# Minibinder variants against a DUF1540 domain-containing protein

The target was a DUF1540 domain-containing protein from unclassified Candidatus Epulonipiscium.

Target sequence: MPRLNCSVSNCSHNTDHCCSLNNIEIDGAAANCCDDTCCNCVTECSSATNALNVTGYANPEPAVGCEAHNCVHNSAGSCKADFINISGLGASNCVGTECSSFCER

Starting binder sequence: SPPSRMVRARRRGDSFYFTVNGRTVPLSRFKGKRQLYFFLLRRLRNNPIFRRHLKEILRRLMRLVRLERRLKAAAAQ

All structures and binding outcomes here were predicted by computation, not measured.

## Trial 1: Gly32Leu

The binder substitution Gly32Leu scored far below the starting design, which remained the incumbent. Gly32 sat in the loop just before helix 2 and only grazed target Asp35. With leucine, the binder could not be placed reliably. The turn may need glycine's flexibility, or may lack room for a side chain.

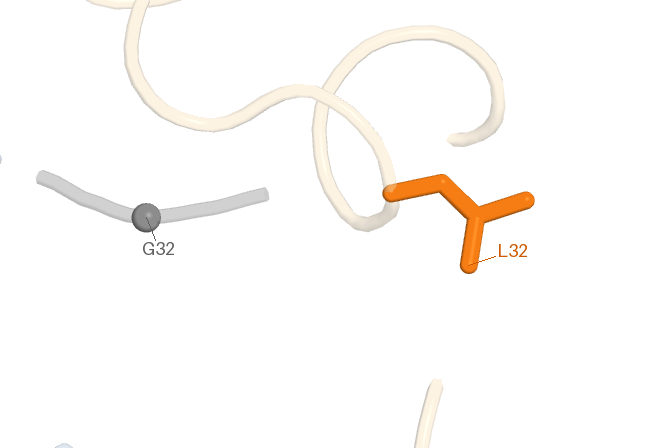
Gly32Leu, with the old binder overlaid on the new pose, the old side chain gray and the new orange; target residues, blue in close-ups, are too distant to appear. Throughout, dashed lines are the polar contacts of just the one model drawn; a bond that most other predictions lack is treated as absent in the text.

## Trial 2: Arg34Leu

Arg34Leu, in helix 2, was predicted to be very harmful. The arginine had formed a salt bridge with target Glu98, hydrogen-bonded to the backbone of target Gly96, and rested against both residues along with Ser87 and Thr97. Leucine offers neither charge nor side-chain hydrogen bonds, which probably explains why no dependable complex emerged.

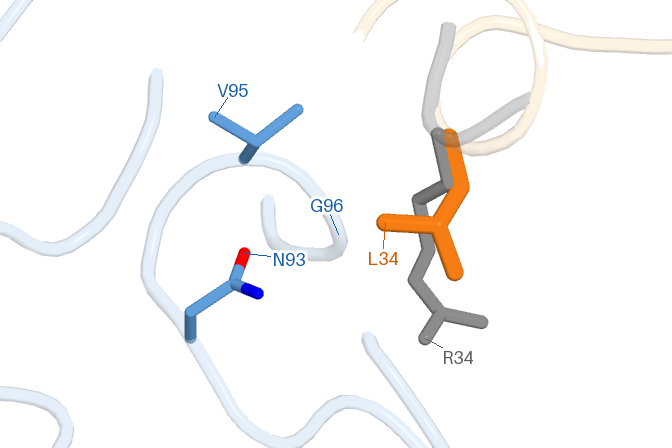
Arg34Leu with target Asn93, Val95 and Gly96, the old binder overlaid on the new pose.

## Trial 3: Lys55Trp

With Lys55Trp in helix 3, the design was expected to be a much weaker binder. Lys55 had only brushed target Asn93, Cys94 and Val95, yet tryptophan left the binding mode uncertain. A large, rigid ring may not fit where a flexible lysine could bend aside.

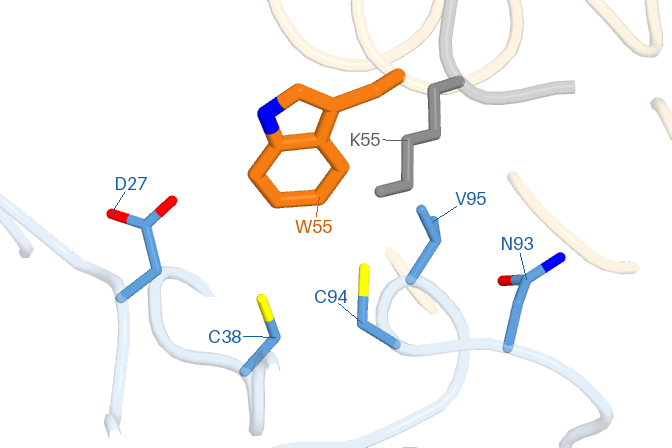
Lys55Trp with target Asp27, Cys38, Asn93, Cys94 and Val95.

## Trial 4: Asn46Lys

The loop substitution Asn46Lys scored far below the incumbent. Asn46 had made no consistent contact with the target, and the variant had no trustworthy docked position. The contacts did not explain this result, though an effect on the binder's own loop shape is possible.

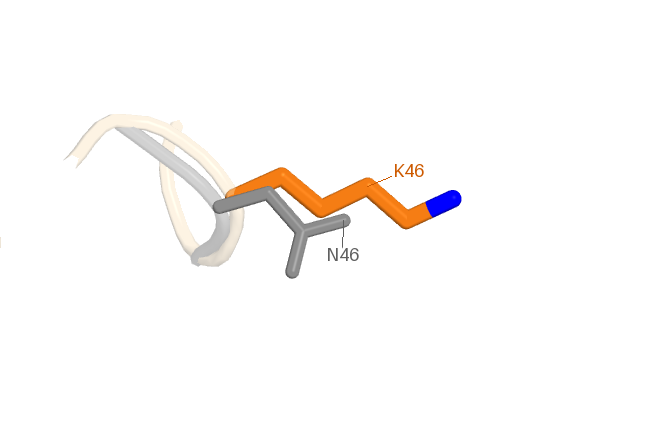
Asn46Lys, with the old binder overlaid on the new pose and no target residue near enough to draw.

## Trial 5: Arg34His

Arg34His was predicted to be strongly harmful, and the binder's placement became uncertain. Histidine is polar, but it is shorter than arginine and mostly uncharged at neutral pH. It probably could not replace the salt bridge from helix 2 to target Glu98.

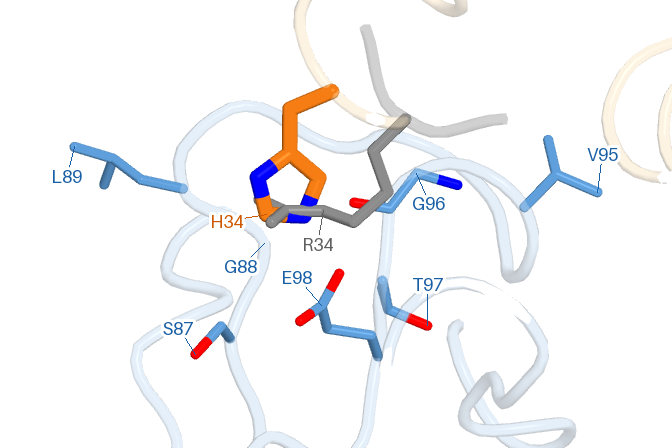
Arg34His with target residues including Ser87, Gly96, Thr97 and Glu98.

## Trial 6: Leu58Val

Leu58Val, in helix 3, scored above the starting design and became the incumbent. Leu58 had lacked a stable target contact, whereas valine nestled against target Val95. Binder Lys55 also settled against target Cys94 and Val95. In exchange, binder Leu54 lost its contact with Val95, and binder Arg66 lost its salt bridge to target Asp36. The shorter side chain may have let the helix seat better around Val95.

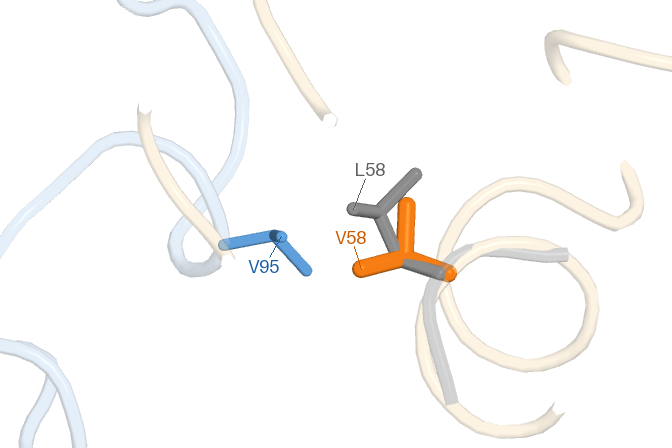
Leu58Val with target Val95.

## Trial 7: Met6Val

Met6Val, in helix 1, was predicted to be helpful and was carried forward with Val58. Neither methionine nor valine engaged the target consistently, although binder Leu54 regained its contact with target Val95. The benefit was presumably indirect, perhaps a small change in how the binder's helices fitted together.

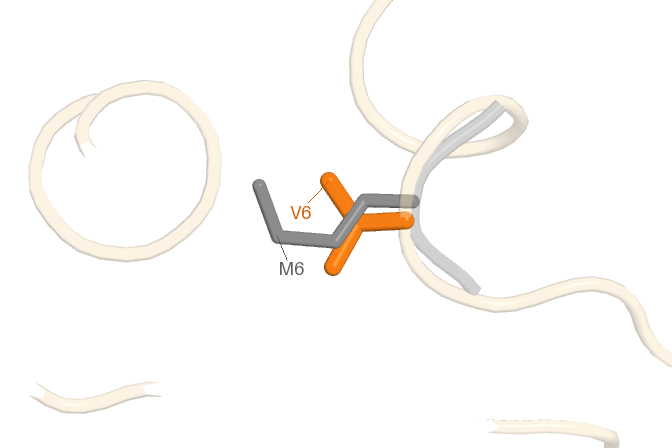
Met6Val, with no target residue near enough to draw.

## Trial 8: Lys55His

The Lys55His variant was expected to be a weaker binder than the incumbent. Histidine kept the contacts with target Cys94 and Val95 and added a hydrogen bond to target Asn93, but binder Leu54 lost touch with Val95. Together with the tryptophan result, this suggested that the position suits a flexible, charged chain better than a ring, even one that adds a hydrogen bond.

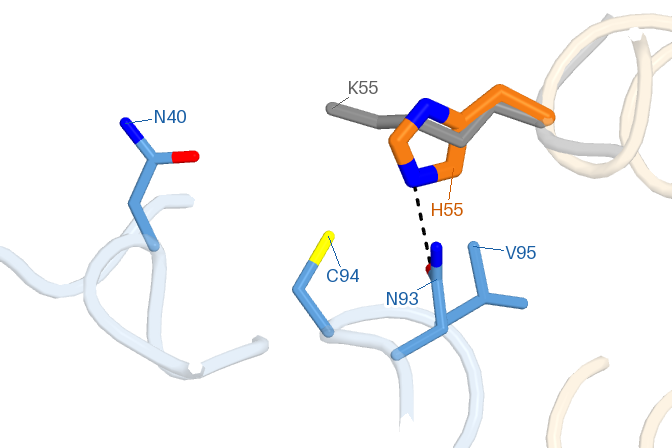
Lys55His with target Asn40, Asn93, Cys94 and Val95.

## Trial 9: Leu54Thr

Leu54Thr, in helix 3, scored above the incumbent and was kept alongside Val6 and Val58. Leucine had lain against target Asn93 and Val95, while threonine touched only Asn93. Meanwhile, binder Tyr37 gained a hydrogen bond to the Asn93 backbone. A smaller, more polar neighbour may have helped the tyrosine approach this target loop.

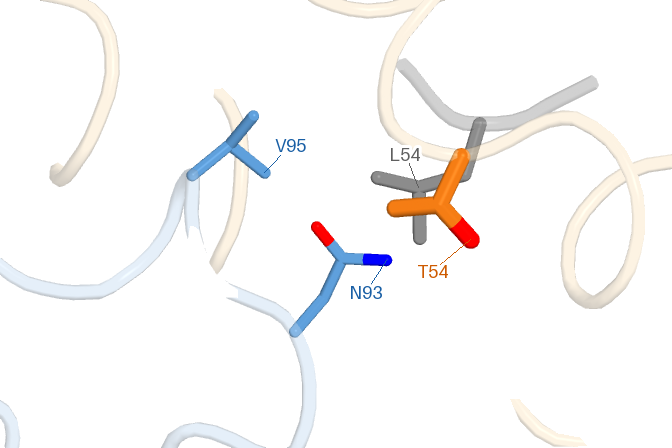
Leu54Thr with target Asn93 and Val95.

## Trial 10: Tyr37Phe

In helix 2, Tyr37Phe was predicted to be very harmful. The ring still lay against target Ala91, Asn93, Val95 and Gly96, but the hydrogen bonds to the backbone of target Ser92 and Asn93 disappeared. Because phenylalanine lacks only the hydroxyl, the comparison pointed to those bonds as a major part of tyrosine's contribution.

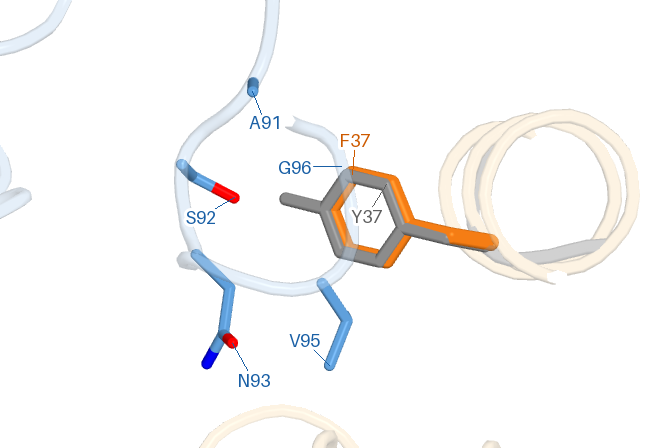
Tyr37Phe with target Ala91, Ser92, Asn93, Val95 and Gly96.

## Trial 11: Arg34His

Arg34His, now made on the updated incumbent, scored far below it. This time the model retained the backbone hydrogen bond to target Asp35 and a bond to the backbone of target Gly96. The Glu98 salt bridge was gone, as was the close fit against Ser87 and Gly96 through Glu98. The surviving hydrogen bonds apparently could not make up for arginine's reach and charge.

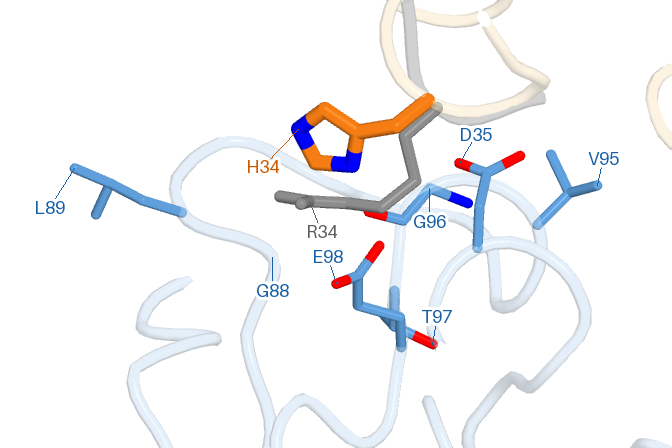
Arg34His with target residues including Asp35, Gly96, Thr97 and Glu98.

## Trial 12: Lys33Leu

Lys33Leu was expected to give a far weaker binder. From the start of helix 2, Lys33 had hydrogen-bonded to the target backbone at Asp35, Thr37, Val95 and Thr97 while lying along Asp35 and Val95. A lysine's ammonium group suits such a cluster of backbone oxygens. Leucine has no equivalent, and its complex could not be modelled with confidence.

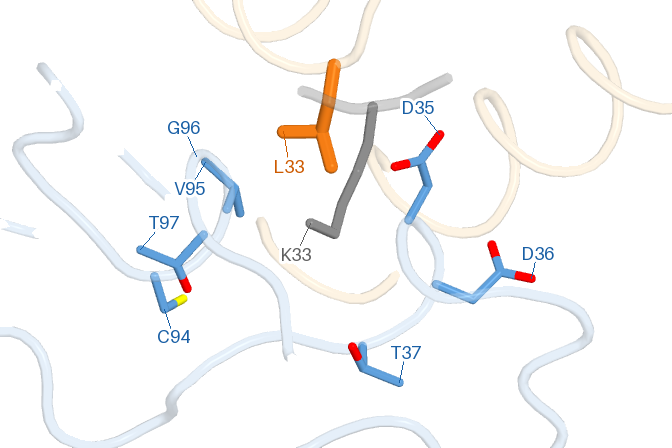
Lys33Leu with target residues including Asp35, Thr37, Val95 and Thr97.

## Trial 13: Arg34Leu

Repeated on the current incumbent, Arg34Leu was again predicted to be very harmful. No reliable bound arrangement was found. The substitutions kept in helices 1 and 3 evidently could not compensate for removing arginine's polar links to target Gly96 and Glu98.

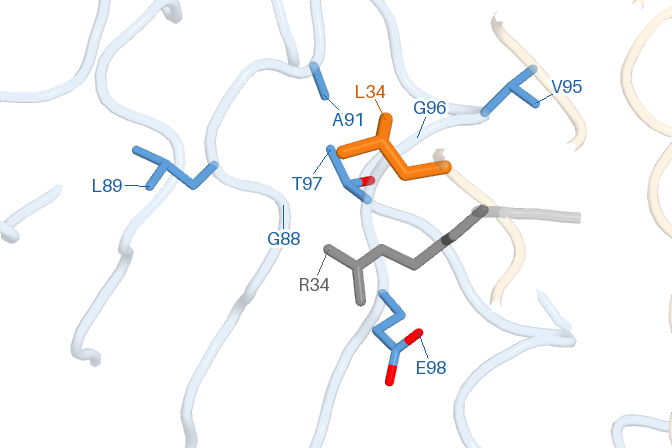
Arg34Leu with target residues including Leu89, Gly96, Thr97 and Glu98.

## Trial 14: Tyr37Leu

Tyr37Leu scored far below the incumbent, leaving the docking unresolved. Leucine lacked both the hydroxyl that had bonded to target Ser92 and Asn93 and the flat ring that had covered Ala91, Asn93, Val95 and Gly96. As with phenylalanine, hydrophobic bulk alone seemed insufficient.

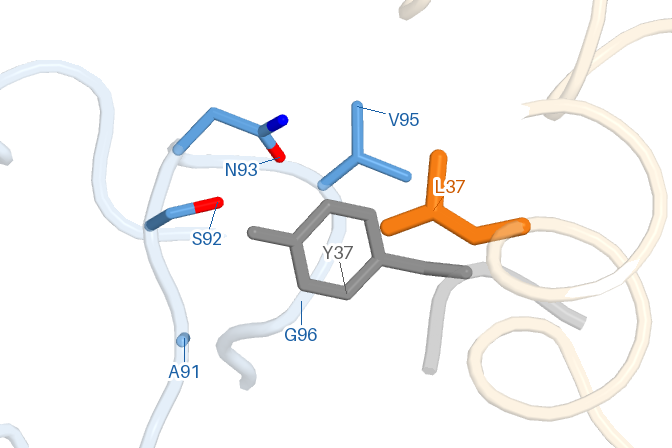
Tyr37Leu with target Ala91, Ser92, Asn93, Val95 and Gly96.

## Trial 15: Arg34Ile

The Arg34Ile variant was expected to be a much weaker binder, and it had no well-defined position on the target. Short, branched and nonpolar, isoleucine could not reproduce arginine's side-chain bonds to target Gly96 and Glu98. Like leucine and histidine, it pointed to a need for length and positive charge.

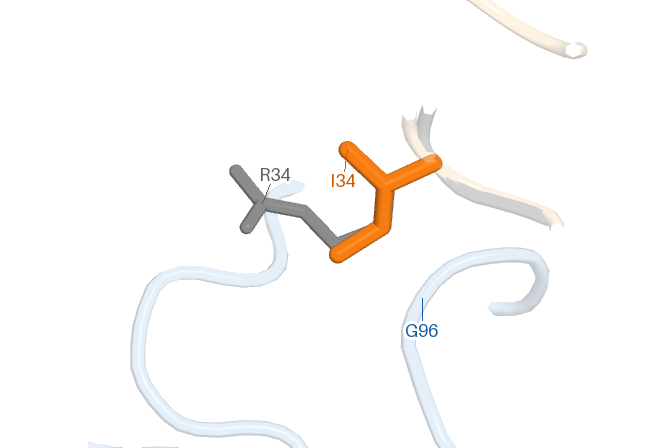
Arg34Ile with target Gly96, the old binder overlaid on the new pose.

## Trial 16: Thr54Arg

Thr54Arg was predicted to be strongly harmful. Threonine had rested against target Asn93, whereas arginine yielded no convincing complex. With threonine ahead of leucine and arginine far behind threonine, the space beside Asn93 appeared to favor a compact side chain.

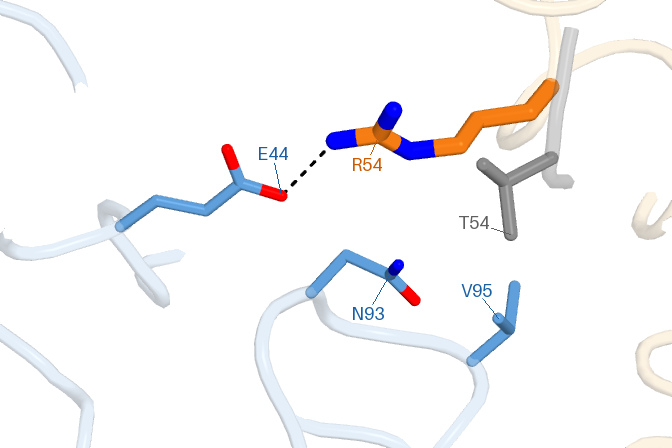
Thr54Arg with target Glu44, Asn93 and Val95.

## Trial 17: Lys33Val

Lys33Val scored far below the incumbent, and the bound orientation was uncertain. Valine's side chain cannot donate hydrogen bonds to the target backbone at Asp35, Thr37, Val95 or Thr97. Since the larger leucine also fared badly, loss of lysine's charged tip was the likely common cause.

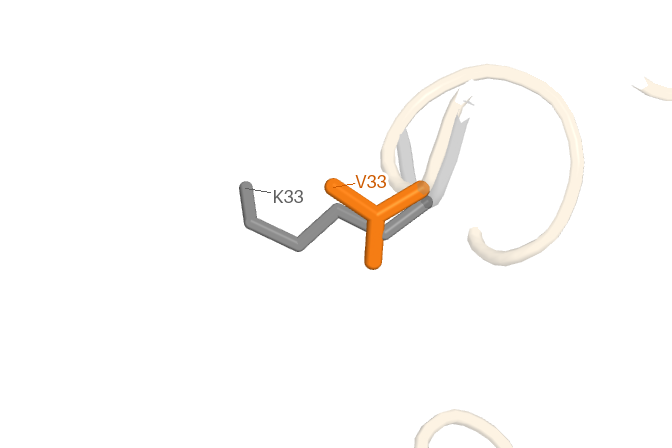
Lys33Val, with the old binder overlaid on the new pose and no target residue near enough to draw.

## Trial 18: Phe38Ser

Phe38Ser, in helix 2, was predicted to be harmful, though less so than the substitutions at neighbouring Tyr37. Phenylalanine had covered target Gly90 and Ala91, while serine made no lasting contact. Such small target residues leave the backbone exposed for a ring to lie on, and serine was probably too short to reach it.

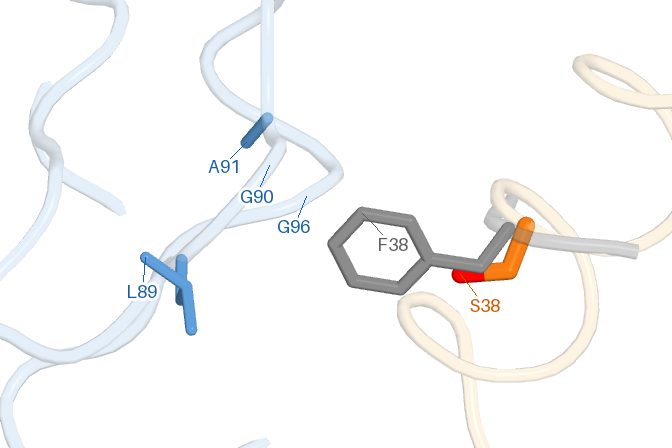
Phe38Ser with target Leu89, Gly90, Ala91 and Gly96.

## The best design and what the target wants

The best design carried Met6Val, Leu54Thr and Leu58Val. It scored far above the start, and its interface was predicted with confidence.

Final binder sequence: SPPSRVVRARRRGDSFYFTVNGRTVPLSRFKGKRQLYFFLLRRLRNNPIFRRHTKEIVRRLMRLVRLERRLKAAAAQ

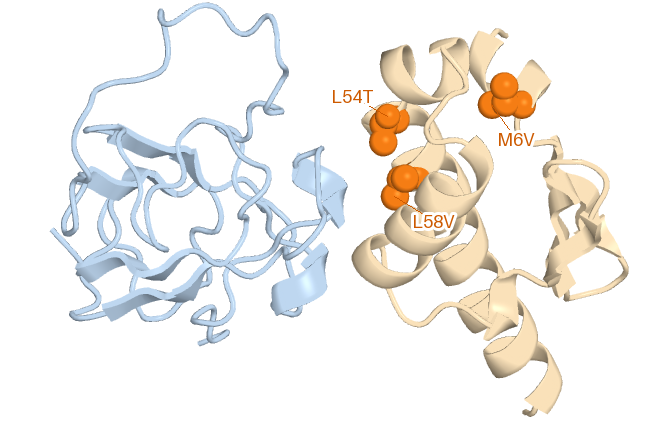
The whole final complex, with the target pale blue, the binder pale orange and the side chains changed by Met6Val, Leu54Thr and Leu58Val as orange spheres.

The predictions favored an interface carried by binder helix 2. This meant lysine at 33 to bond with the target's clustered backbone oxygens, arginine at 34 to reach target Glu98, tyrosine at 37 to offer a hydroxyl to the backbone of target Ser92 and Asn93, and a broad side chain such as phenylalanine at 38 to cover target Gly90 and Ala91.

On helix 3, they favored compact residues at 54 and 58, with threonine against target Asn93 and valine against target Val95, plus a flexible lysine at 55. Binder Arg51 formed a salt bridge with target Glu44 in the final model, but no trial tested it. At or beyond the edge of the interface, the predictions preferred Val6, Gly32 and Asn46, for reasons the contacts left open.

The changes they argued against were nonpolar residues at 33 or 34, histidine at 34, loss of the hydroxyl at 37, serine at 38, a long charged chain at 54 and rings at 55, along with leucine at 32 and lysine at 46 in the binder's loops.